The target is a rubrerythrin diiron-binding domain-containing protein from Eubacteriales: MAYNVADIIEKAVNIAVRRRVVYQKIGQDKGDILSIKILTKVLNKEVNKTIEYYETLLNLVNDRDFEEIDFSIYDKISFLINDFNNRINTENVRNARELLNFSLEMEKAVYSLFLDIQGRFVKTGDDVRTNTYRILTDIIENKAKHIEMLEQLRE

The starting design is an 87-residue minibinder: SRLAAQADARGDLDDEDLWDILDDAFDSMPDDEFEAFSAAFFSFLARGDDDGEITEEAVEAFAESDDSPVVADLVELFRAYLRSKRR

Here is the predicted structure of the unmutated complex.
Amino acid sequence: MAYNVADIIEKAVNIAVRRRVVYQKIGQDKGDILSIKILTKVLNKEVNKTIEYYETLLNLVNDRDFEEIDFSIYDKISFLINDFNNRINTENVRNARELLNFSLEMEKAVYSLFLDIQGRFVKTGDDVRTNTYRILTDIIENKAKHIEMLEQLRE
Amino acid sequence: SRLAAQADARGDLDDEDLWDILDDAFDSMPDDEFEAFSAAFFSFLARGDDDGEITEEAVEAFAESDDSPVVADLVELFRAYLRSKRR
């Protein structure tokens, strides 16, 4: 079975769906705190926009011939994503400020994950001219924009 | 403003009323306004205390930091909420 960047994007959707579940649980568990209840709603709306963005990328990739990804690279990427998902922990969120910090840390972790994925994809200089590299760059830049938005709270 | 009008229609504004108004605003908001609204709302939440209370100090600092229409709407809503809590 041949793999391409669509398989990576589908795993990115799974990460976003897990984020949505996490925010929903925090909103349910801490719903007595108005600021958390409101903030989880805002965060989940951002997650839904991220999912829509990924689905747009999937349509683009599925409409065109994209580079096949070697199984060994795909297997390493799958391991990295699974390891990331297993490390999500919400036990320290007690107020809106801590939820914002948690959300920022999670976004930075996703950003770092996609940088690592892109680094593992690039074996030679020719790989940076591929459509796969461009898609990964677009995802990384989209995530950087979201991190910048969240970091405005630090200023 | 629309948020302040919804607050006035309800009279006394408890925490659940505030949530319902904000929830409706978030669900009806166009995408380009949502980005500005989210940034404004995150900035406002960062000014609040650790107990999650909406304070007059936070609302007034928020009002001075940004004069956009979306911030003005939020400020008027929060002012109505604070007035209701004092009654």

The site is mostly helical. The target's L34, I38, L39 and V42 form a nonpolar strip, bordered by its K37, K41, K45 and K49, with its R97, L100 and L153 also within reach. The binder meets this surface with helices 2 and 3 and a loop. All structures and binding effects described here are computed, not measured.

Is the design a worse binder than the start after replacing F with M at position 26?

Result: No, it is predicted to bind better, and this mutant becomes the reference, the best design so far. On helix 2, F26 lies against the target's I38, K41 and V42 and makes a backbone hydrogen bond to its K45. Methionine keeps only I38 and K41. A flexible nonpolar chain may fit more easily, but the contacts alone do not explain the gain.

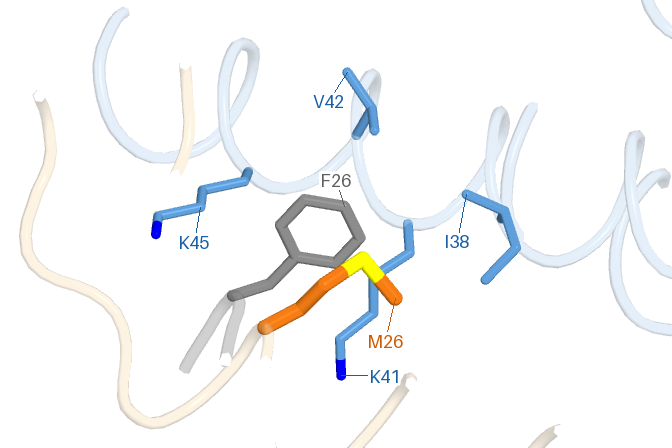
F to M at binder position 26, with the old side chain gray, the new one orange, and target residues I38, K41, V42 and K45 blue. Here and below, any dashes link polar atoms that lie close in one sampled model; the text follows the consensus of the predictions, so the two can differ.

Following D to Y at position 23, how does the mutant compare with the reference?

Result: Its predicted binding is worse. D23, on helix 2, forms a salt bridge with the target's K41. Tyrosine still touches that lysine but cannot pair with its charge, and the binder's W19 loses contact with it.

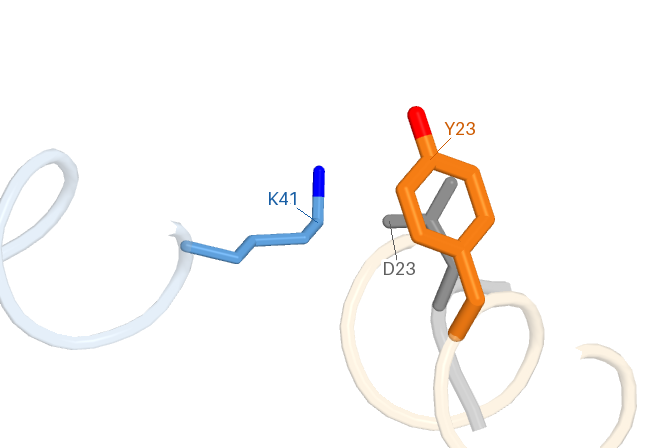
D to Y at position 23, beside target residue K41.

Does M to R at position 26 raise binding?

Result: It doesn't; predicted binding falls sharply. Methionine rests against the target's I38 and K41, whereas the arginine mutant cannot be placed reliably. A positive charge is probably unwelcome between a nonpolar side chain and a lysine.

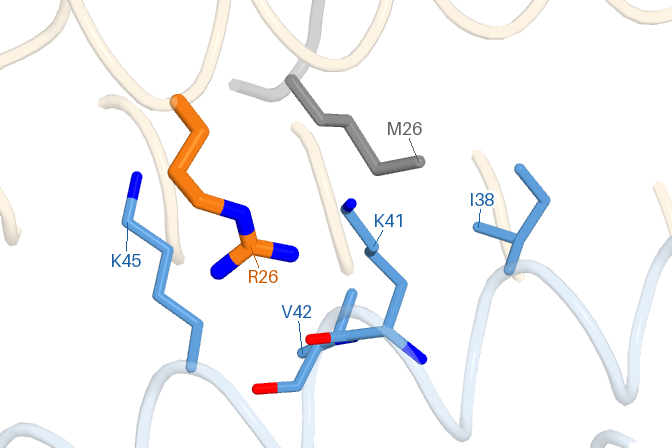
M to R at position 26, overlaid on the reference pose, with target residues I38, K41, V42 and K45.

Does D to I at position 50 reduce affinity?

Result: Yes, computed affinity decreases. In the binder's loop, D50 touches the target's N95 and pairs with its R97. Isoleucine trades these for a backbone hydrogen bond to target S35, and several helix contacts rearrange. The lost charge pair is a likely cost.

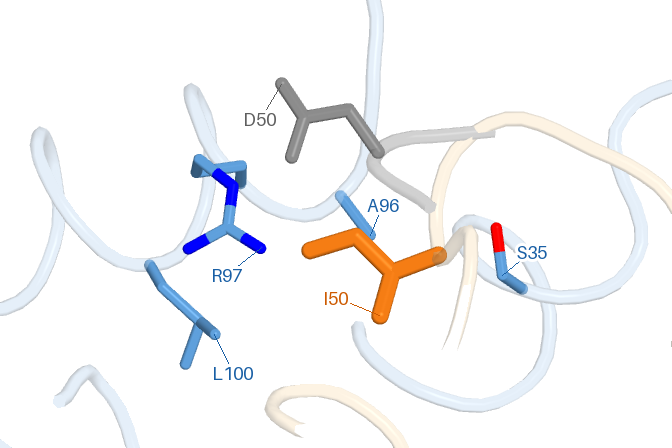
D to I at position 50, with the old binder overlaid on the new pose, near target residues S35, A96, R97 and L100.

If only improved binders are worth making, does D to W at position 27 qualify?

Result: It doesn't; modelled binding goes down. D27 gives helix 2 another salt bridge to the target's K41, while tryptophan only grazes its K45. New contacts elsewhere, including a hydrogen bond from binder S38 to target E46, apparently fail to compensate.

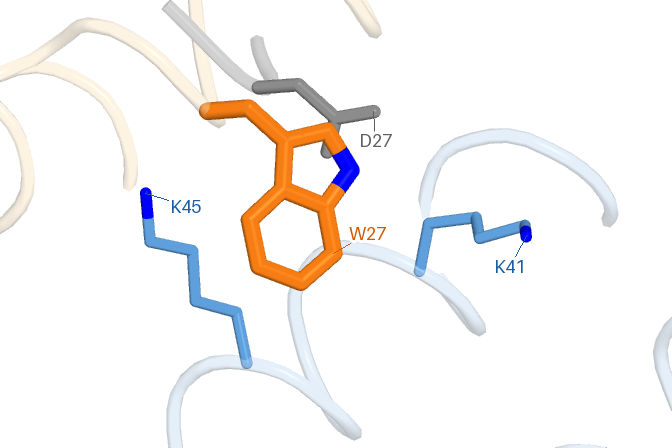
D to W at position 27, with target residues K41 and K45.

Is the binder worse than the reference after D to E at position 23?

Result: No, it is expected to bind about the same, so D23 stays. Glutamate preserves both the packing and the salt bridge with target K41, suggesting that charge matters more here than exact length.

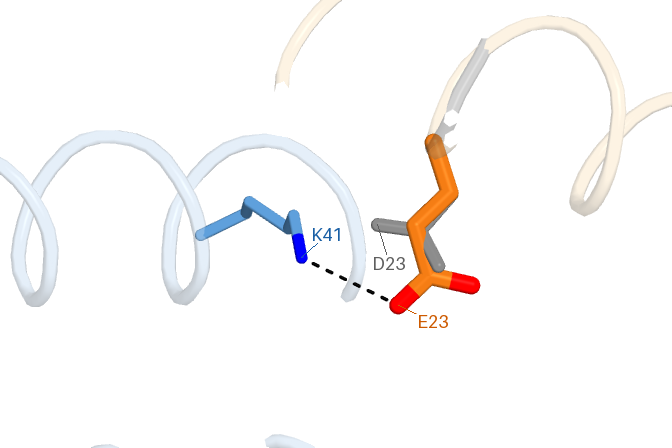
D to E at position 23, beside target residue K41.

After M to E at position 26, how does binding compare?

Result: It is predicted to be far worse than in the reference. No dependable bound arrangement emerges to replace methionine's contacts with target I38 and K41. Since both charges fare badly here, the position probably needs nonpolar character, despite the lysines nearby.

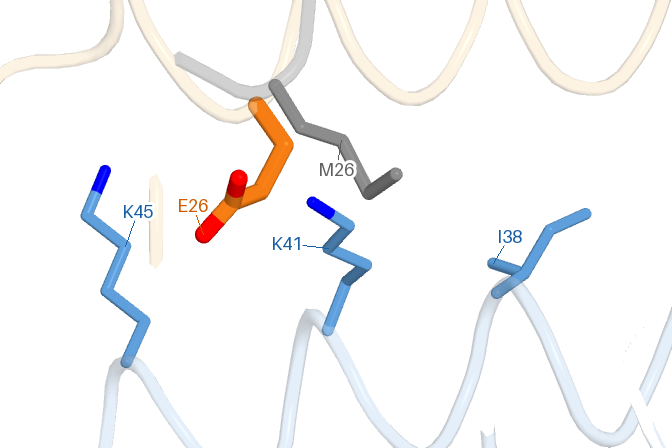
M to E at position 26, with target residues I38, K41 and K45.

Does S to R at position 43 strengthen binding?

Result: It doesn't; predicted binding is flat, and serine stays. On helix 3, S43 has no consistent target partner, and arginine merely brushes the target's L153. The position seems too peripheral to matter much.

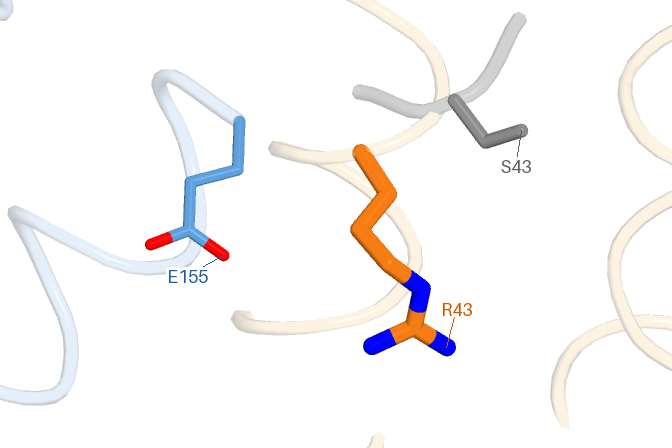
S to R at position 43, near target residue E155.

Does D to W at position 23 lower affinity?

Result: Yes, modelled affinity decreases. Like tyrosine, tryptophan lies against target K41 without the salt bridge, and binder W19 again loses that lysine. Both aromatic replacements do worse than either acid, which points to the charge pair, though bulk may contribute.

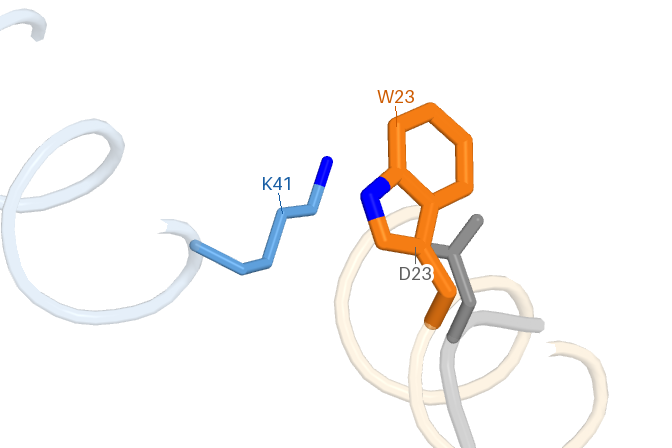
D to W at position 23, beside target residue K41.

On a budget limited to improvements, does W to V at position 19 qualify?

Result: It qualifies; predicted binding rises greatly, making this mutant the reference. W19, on helix 2, spreads across the target's L34, K37, I38 and K41, while valine touches only the lysines. Binder D15, L18 and M26 now reach target L34, I38 and V42, respectively, although other contacts go, including the bridge from binder D27 to target K41. The smaller side chain may let the helix settle more comfortably.

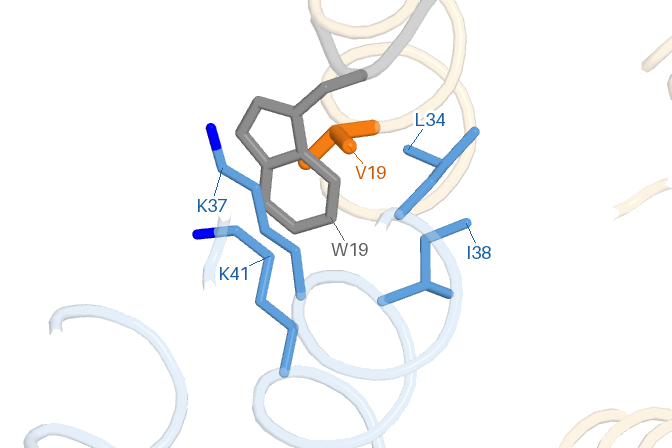
W to V at position 19, with target residues L34, K37, I38 and K41.

Does V to K at position 19 leave a worse binder than the reference?

Result: Yes, computed binding is far worse. Lysine keeps valine's contact with target K37 but loses K41. The binder shifts, forming some new contacts while giving up those that arrived with valine. Repulsion from the target's lysines is a plausible cause.

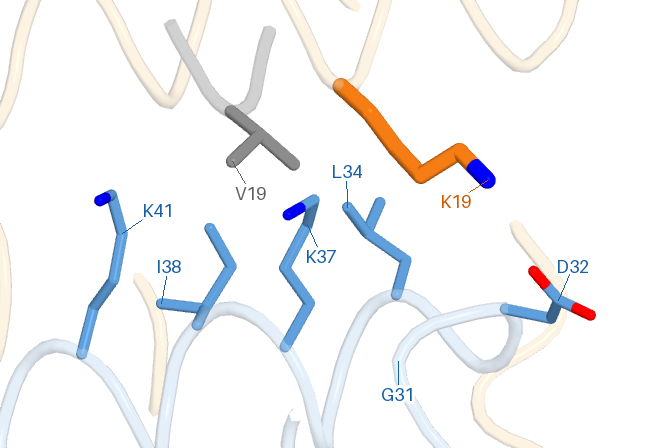
V to K at position 19, with target residues including L34, K37, I38 and K41.

Following F to L at position 41, how does the mutant compare?

Result: It is predicted to bind better and becomes the reference. The binder's F41, on helix 3, contacts target I38, L39 and V42; leucine retains only I38. Meanwhile binder L45 reaches that same isoleucine and binder D50 hydrogen-bonds to target N95, while binder L18 and F42 lose some packing. Removing the ring may help neighbouring residues seat better.

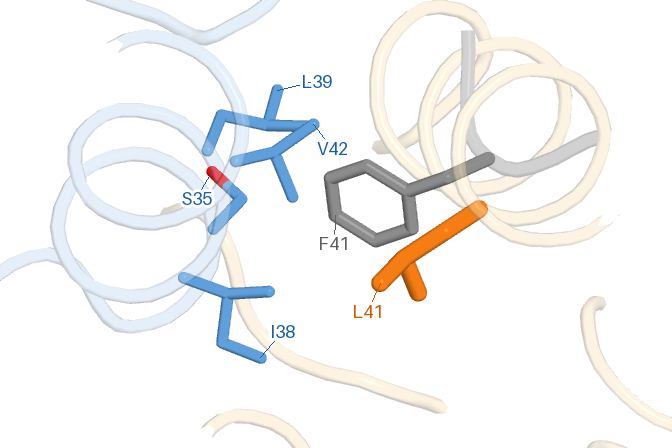
F to L at position 41, with target residues S35, I38, L39 and V42.

Does L to R at position 22 improve binding?

Result: It doesn't; it lowers predicted binding steeply. L22, on helix 2, covers the target's I38, but arginine finds no lasting partner. The binder moves, and its V19 loses target K37 and K41. The nonpolar strip probably cannot accommodate a charge here.

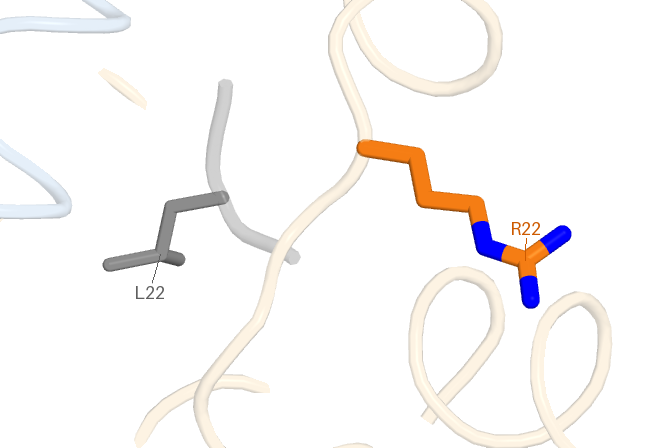
L to R at position 22, with the old binder overlaid on the new pose and no target residue near enough to draw.

Does A to R at position 39 weaken affinity?

Result: No, computed affinity seems steady, and alanine stays. A39, on helix 3, only skims target L153, while arginine lies against target M149. The added contact brings no evident benefit.

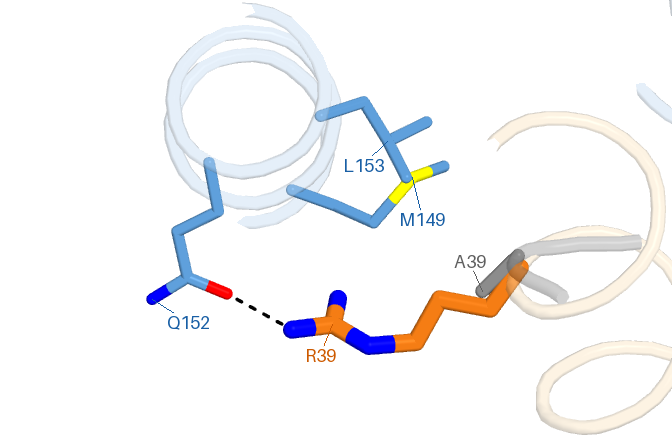
A to R at position 39, with target residues M149, Q152 and L153.

If only gains count, does F to Q at position 42 earn a place?

Result: It doesn't; modelled binding is flat. F42, on helix 3, sits among the target's L39, V42, L43, L100 and L153. Glutamine keeps all but L43 and adds a hydrogen bond to target E46, which may offset the loss of the ring.

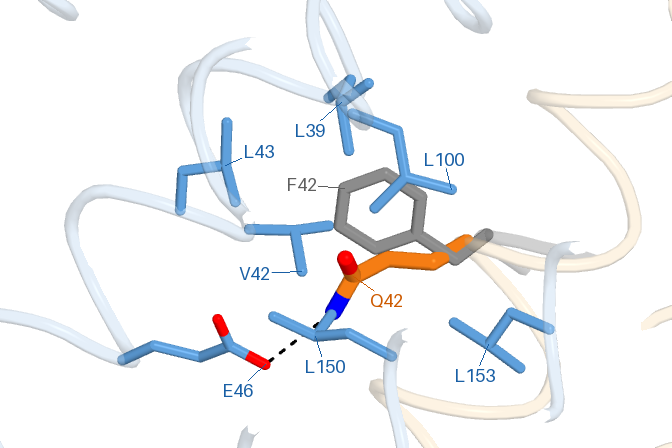
F to Q at position 42, with target residues including L39, V42, L43, E46, L100 and L153.

Is the binder worse after D to M at position 15?

Result: No, it is expected to bind about as well as the reference, which stands. D15, on helix 2, touches target L34. Methionine also reaches target D32 and K37, but the wider contact yields no clear advantage.

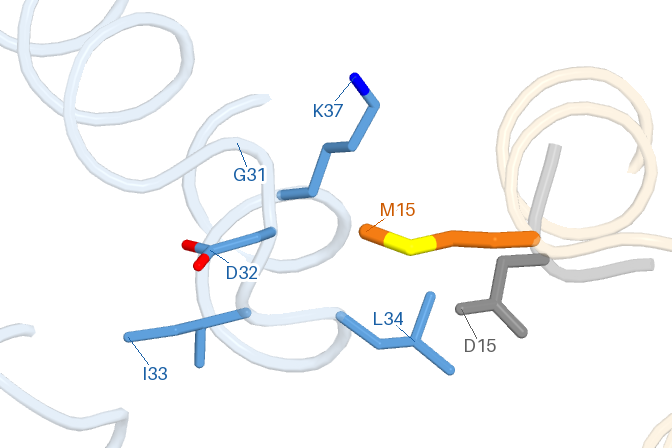
D to M at position 15, with target residues including D32, L34 and K37.

The best design carries F to M at position 26, W to V at position 19 and F to L at position 41, and is predicted to bind far better than the start: SRLAAQADARGDLDDEDLVDILDDAMDSMPDDEFEAFSAALFSFLARGDDDGEITEEAVEAFAESDDSPVVADLVELFRAYLRSKRR

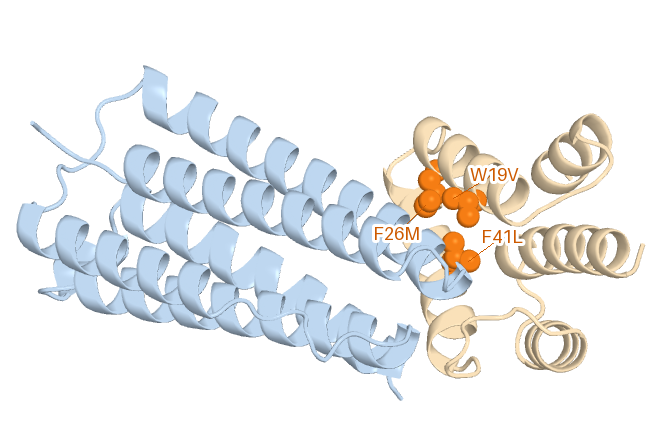
The whole final complex, with the target pale blue, the binder pale orange and the side chains that differ from the start as orange spheres.

What does this target want from a binder?

The predictions favor moderately sized nonpolar side chains along the target's strip, supplied by binder L22, M26, L41 and L45, with a small V19 against the target's K37 and K41. At binder positions 19, 26 and 41, a smaller aliphatic residue outperforms the aromatic one despite touching less of the target. Binder position 42 meets a broad nonpolar patch, yet accepts glutamine as well as phenylalanine.

Along the lysine border, the predictions favor acids. In the best design, binder E16 pairs with target K37, D23 with target K41 and K45, D27 with target K45, and D31 with target K49. Binder F34 packs along the same border, and D50 hydrogen-bonds to target N95. Either acid serves at binder position 23, while positions 16, 31, 34 and 45 are supported by modelled contacts alone.

The replacements tried at binder positions 15, 39 and 43 make little difference. The predictions argue against trading the acids at 23, 27 or 50 for bulky uncharged residues, and most strongly against a positive charge at 19 or 22, or either charge at 26.